Q: The target is Immunity protein 35 from Pelagibius litoralis: MPHDPKILERLRDATAALTRLERGEEPSPEELKAAPKLDWWYLTEHHGALALGGVVTGHPTLPEGAHIYTSCLLWVAEDQRAARTLSRFYRLGTPLDDVLATKN
The starting binder is a nanobody: QVKLEESGGGLVQAGRSLRLSCAASEHISSLIAMGWFRQAPGKERESVAVIKGELGSTSYADSVKGRFTISRDNAKKTLYLQMNSLKPEDTAVYYCAALQSGRPITFSWGQGTQVTVSS
Where do they meet?

A: The site spans strand residues such as the target's V55 and H67, and loop residues W40 and T94 to V99. The binder's A33, F37, V50, A97 and F107 gather around target W40. Numbering is sequential along each chain, not by an antibody scheme. All structures and binding outcomes here come from computation, not experiment.

Q: What do L55S and S59R do in the binder's CDR2?

A: Together they are predicted to improve binding, making this variant the running best. S59 only grazed target T94, whereas arginine lies against T94 and P95, hydrogen-bonds to the P95 backbone and forms a salt bridge with D98. Binder position 55 has no steady contact either way, so arginine is the likelier contributor.

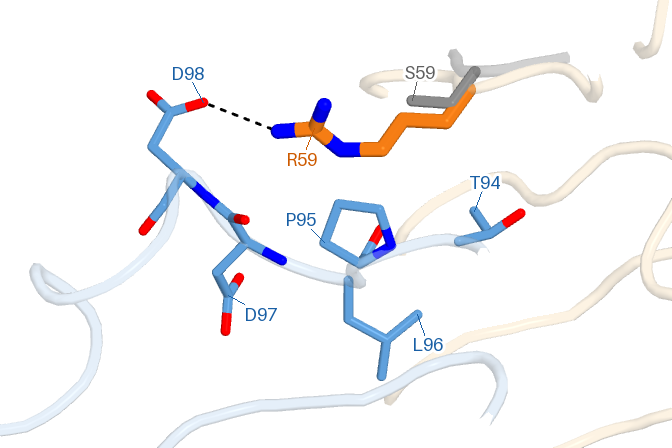
S59R beside target T94 to D98, with the old side chain gray, the new one orange and target residues blue. Here and below, any dashes link polar atoms that lie close in one sampled model; the text follows the consensus of the predictions, so the two can differ.

Q: And G35T in CDR1 with F107V in CDR3?

A: The pair is predicted to impair binding severely. G35 sat at the edge of target W40, and F107 covered W40 and V55. The variant has no reliable pose, so the contacts cannot say which change matters.

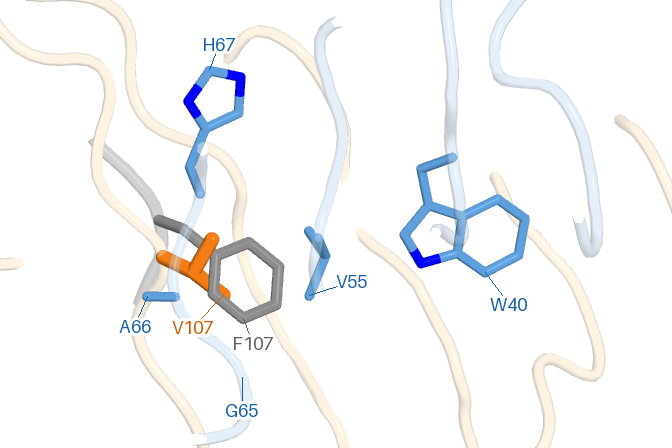
F107V with target W40, V55, G65 and H67.

Q: What about I105S in CDR3?

A: Binding is predicted to be impaired. Isoleucine rested on target H67, while serine only brushes H67 and Y69. Other binder residues gain contacts, but these apparently cannot replace that nonpolar cover.

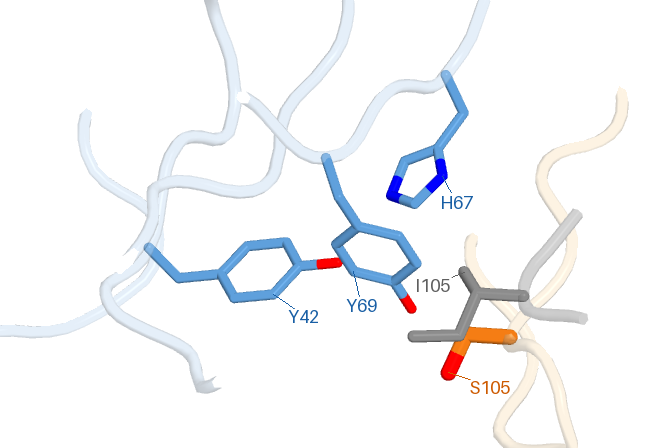
I105S with target Y42, H67 and Y69.

Q: How does R59F compare?

A: Predicted binding is essentially unchanged, so arginine stays. Phenylalanine gives up the hydrogen bond and salt bridge but lies along target P95, L96 and D97. Packing seems able to stand in for the polar contacts.

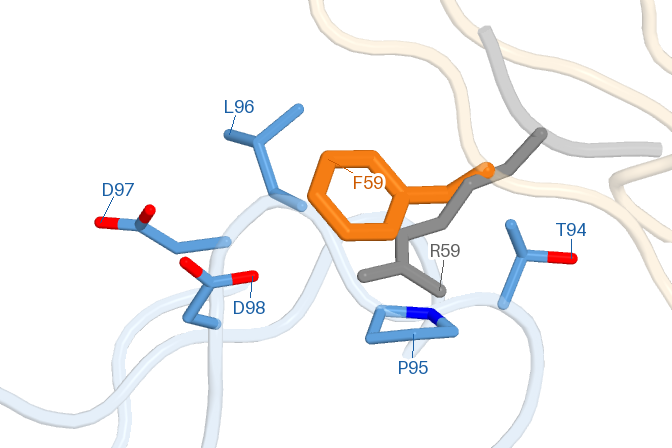
R59F beside target T94 to D98.

Q: What happens with G35E and CDR2's V50S?

A: This variant is predicted to impair binding greatly, and its placement is uncertain. V50 touched target W40 and L96. Shrinking it to a polar serine could be costly, as could putting a charge beside W40, but the effects cannot be separated.

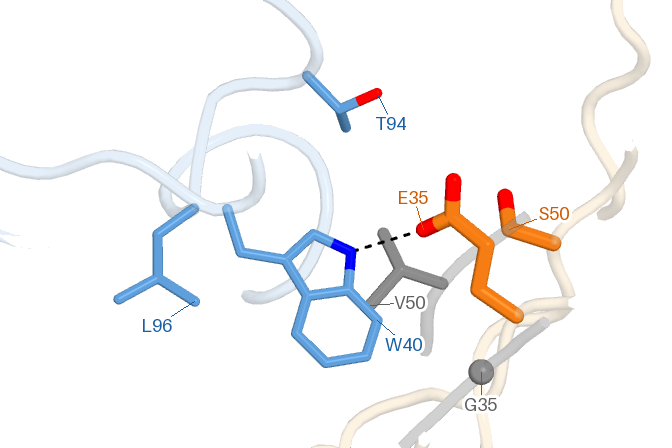
G35E and V50S with target W40, T94 and L96.

Q: And L99P in CDR3?

A: It is predicted to impair binding sharply. Leucine spanned target W40 and H67, whereas proline reaches only W40. The binder's A33 also loses W40, and its K52 loses L96. Shorter reach and a constrained backbone may both contribute.

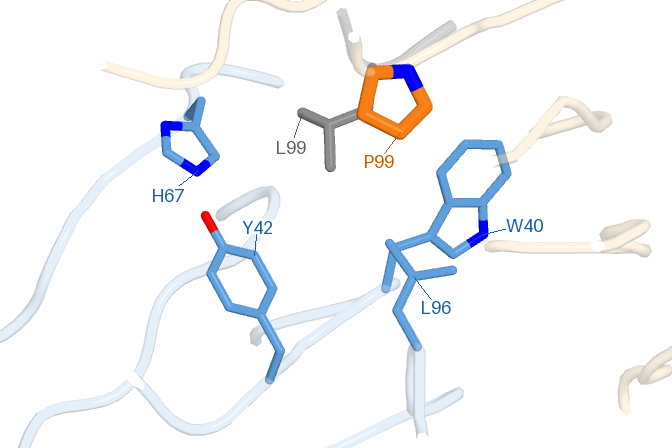
L99P with target W40, Y42, H67 and L96.

Q: What do K52F and R59M do in CDR2?

A: They leave predicted binding about level and are not kept. Salt bridges to target D97 and D98 disappear, but phenylalanine meets L96 and D98, and methionine meets T94, P95 and D97. The binder's S55 also gains a hydrogen bond to D98. These gains may offset the losses.

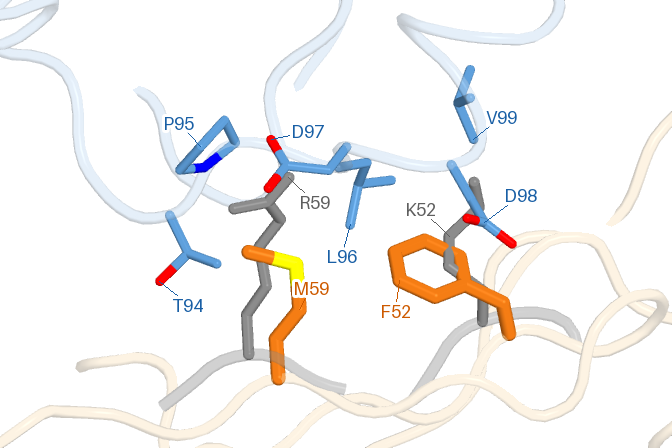
K52F and R59M beside target T94 to V99.

Q: What about F107W?

A: Tryptophan is predicted to impair binding heavily. It keeps phenylalanine's contacts with target W40 and V55 and adds H67, so lost contact is no explanation. The larger ring may simply fit poorly.

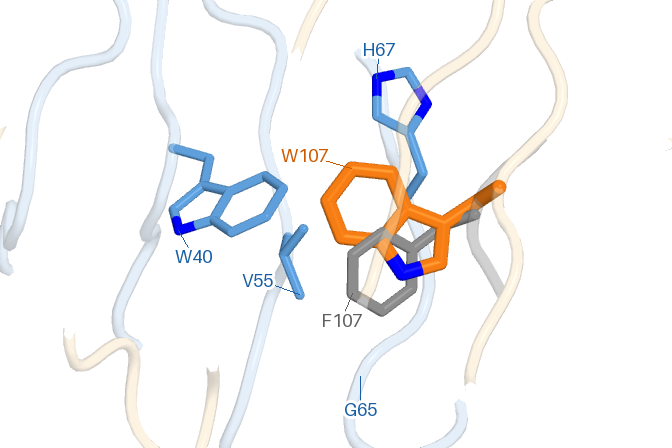
F107W with target W40, V55, G65 and H67.

Q: And I32M in CDR1 with A97M in CDR3?

A: Together they are predicted to impair binding badly, with no dependable pose. I32 hardly touched target L96, while the binder's A97 sat directly against W40. Methionine may be too large there, though neither change is tested alone.

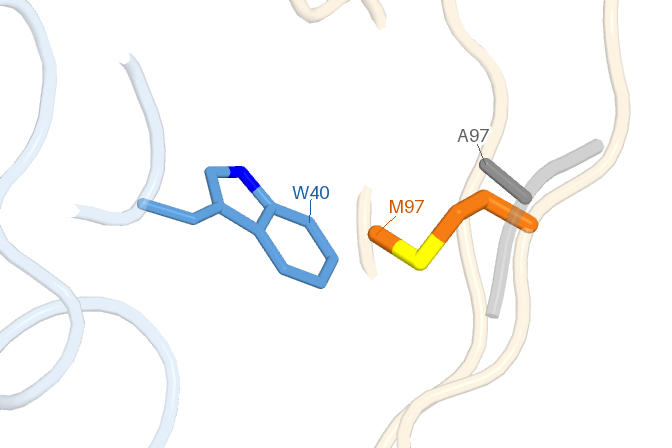
A97M with target W40.

Q: How do G35N and K52Y fare?

A: They too are predicted to impair binding severely and leave the pose unresolved. K52 had touched target L96 and paired with D97. All three variants replacing G35 fare similarly, suggesting little room beside target W40, but each carries a second change.

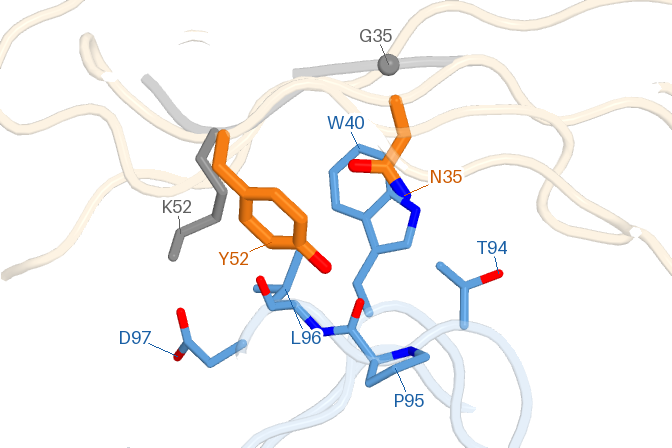
K52Y and G35N, laid onto the earlier design's pose, with target W40 and T94 to D97.

Q: What does R59K do?

A: It makes little difference to predicted binding, and arginine remains. Lysine keeps the salt bridge with target D98 but loses the contacts with T94 and P95. This position seems to accept either charge pairing or packing.

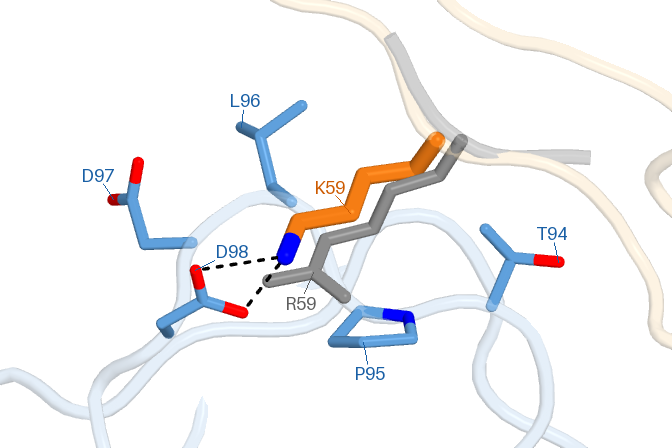
R59K beside target T94 to D98.

Q: And M34K in CDR1 with K52S?

A: The combination is predicted to improve binding and becomes the running best. Serine still touches target L96 and replaces lysine's salt bridge with a hydrogen bond to the D97 backbone. The binder's S55 and S57 gain hydrogen bonds to target D98 and D97, and its E44 pairs with target K37, although R59 loses its salt bridge. Binder position 34 only skims W40 either way. Serine may let CDR2 settle against the acidic loop, but its effect is not isolated.

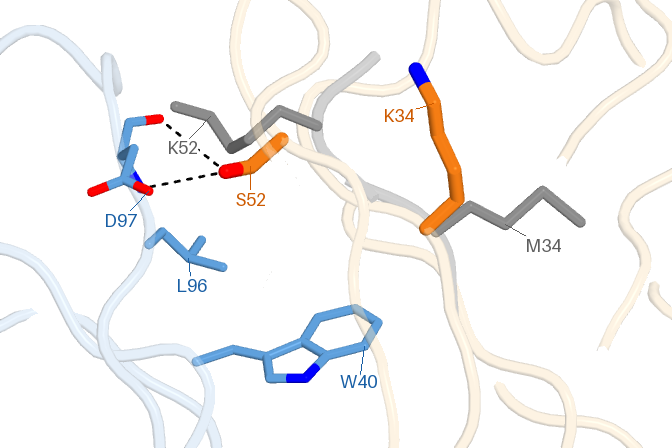
K52S and M34K with target W40, L96 and D97.

Q: What if S55L restores the original leucine?

A: Predicted binding holds steady, so serine stays. The hydrogen bond to target D98 is lost, while the binder's S57 switches from D97 to D98, perhaps compensating. Serine at 55 appears dispensable.

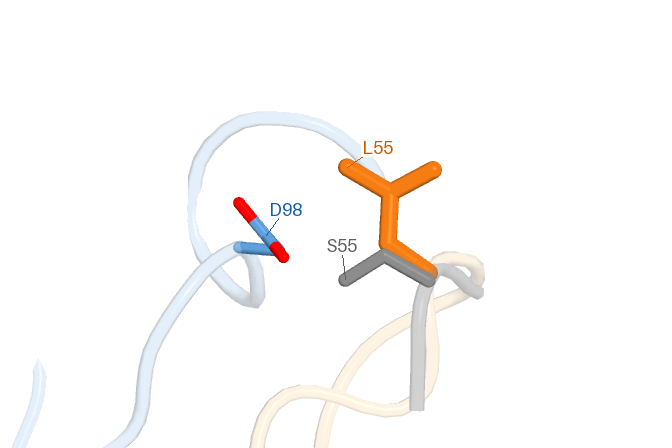
S55L with target D98.

Q: What about S52D with I105R?

A: This pair is predicted to impair binding greatly. Aspartate loses serine's contacts and brings negative charge near target D98, which also loses its hydrogen bond from the binder's S55. Arginine keeps target H67 and adds Y42. Repulsion is a plausible cause, though arginine could share responsibility.

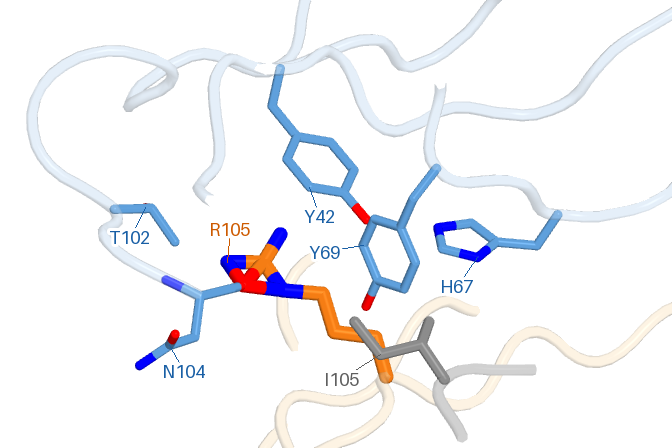
I105R with target Y42, H67 and Y69.

Q: And L99A?

A: Alanine is predicted to impair binding by a wide margin. It holds neither target W40 nor H67, and the binder's V50 and S52 lose target L96. As with proline, the inference is that leucine's reach matters.

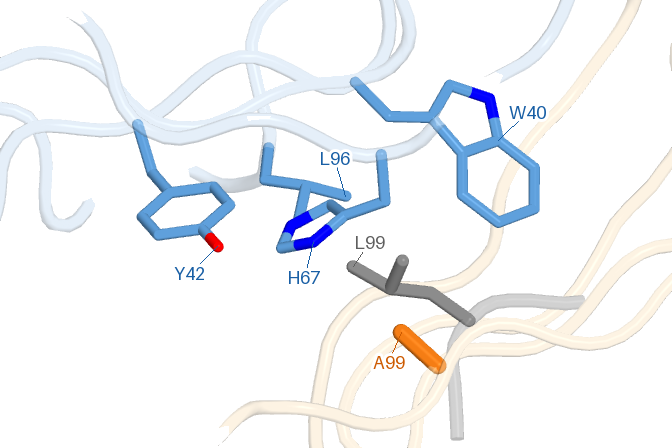
L99A with target W40, Y42, H67 and L96.

Q: What does F107I do?

A: It is predicted to improve binding, giving a new running best. Phenylalanine touched target W40, V55 and G65, while isoleucine touches only V55. However, the binder's F37 now reaches V55, and its S47 gains packing and a backbone hydrogen bond with target D39. A smaller side chain may let the framework sit closer, consistent with the tryptophan result. Valine is smaller still, but its outcome is confounded by G35T.

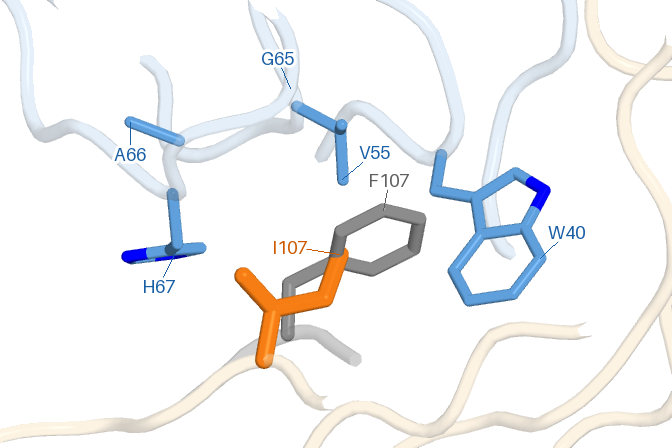
F107I with target W40, V55, G65 and H67.

Q: And V50Y with S57N in CDR2?

A: Predicted binding stays much the same, so neither is kept. Tyrosine retains target W40 and L96, adds T94 and P95, and hydrogen-bonds to the P95 and D97 backbone. Asparagine loses serine's bond to D97, and the binder's A33 and A97 lose L96 and W40 respectively. Gains and losses may cancel.

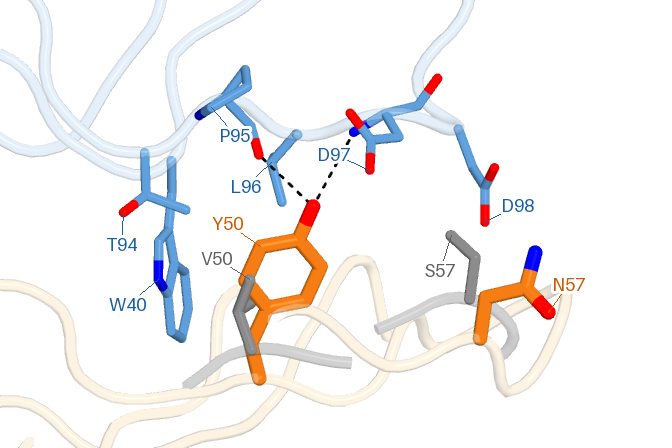
V50Y and S57N with target W40 and T94 to D98.

Q: Which design is best overall?

A: The F107I variant, which also carries M34K, K52S, L55S and S59R. It is predicted to improve binding greatly over the start, with a confidently modelled interface.

Its sequence is: QVKLEESGGGLVQAGRSLRLSCAASEHISSLIAKGWFRQAPGKERESVAVISGESGSTRYADSVKGRFTISRDNAKKTLYLQMNSLKPEDTAVYYCAALQSGRPITISWGQGTQVTVSS

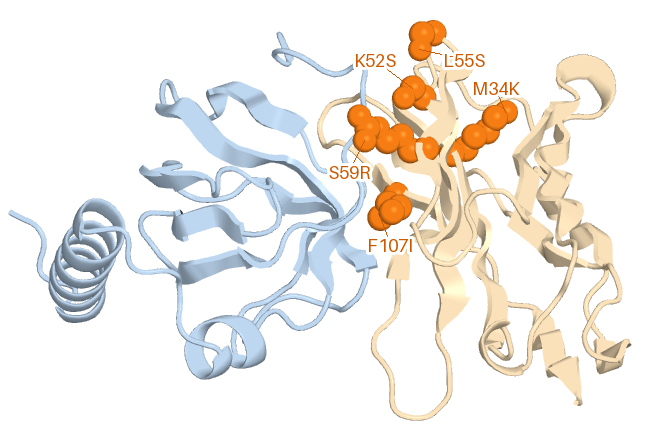
The final complex, with the target pale blue, the binder pale orange and side chains that differ from the start as orange spheres.

Q: What does this target want from a binder?

A: The predictions favor close nonpolar packing around target W40, supplied by the binder's A33, F37, V50, A97 and especially L99. Target H67 suits the binder's L99 and I105, and target V55 suits isoleucine at 107, flanked by F37 and W109. The framework adds polar contacts, from S47 to target D39 and W40 and from E44 to target R91.

Along the target's acidic loop, the favored design has serines at binder positions 52, 55 and 57, though 55 is tolerant. Position 59 accepts a long or bulky side chain, positive or nonpolar.

The predictions argue against shortening binder L99, serine at 105 and tryptophan at 107. More tentatively, since the evidence comes from paired changes, they argue against enlarging G35 or A97 and against negative charge at 52.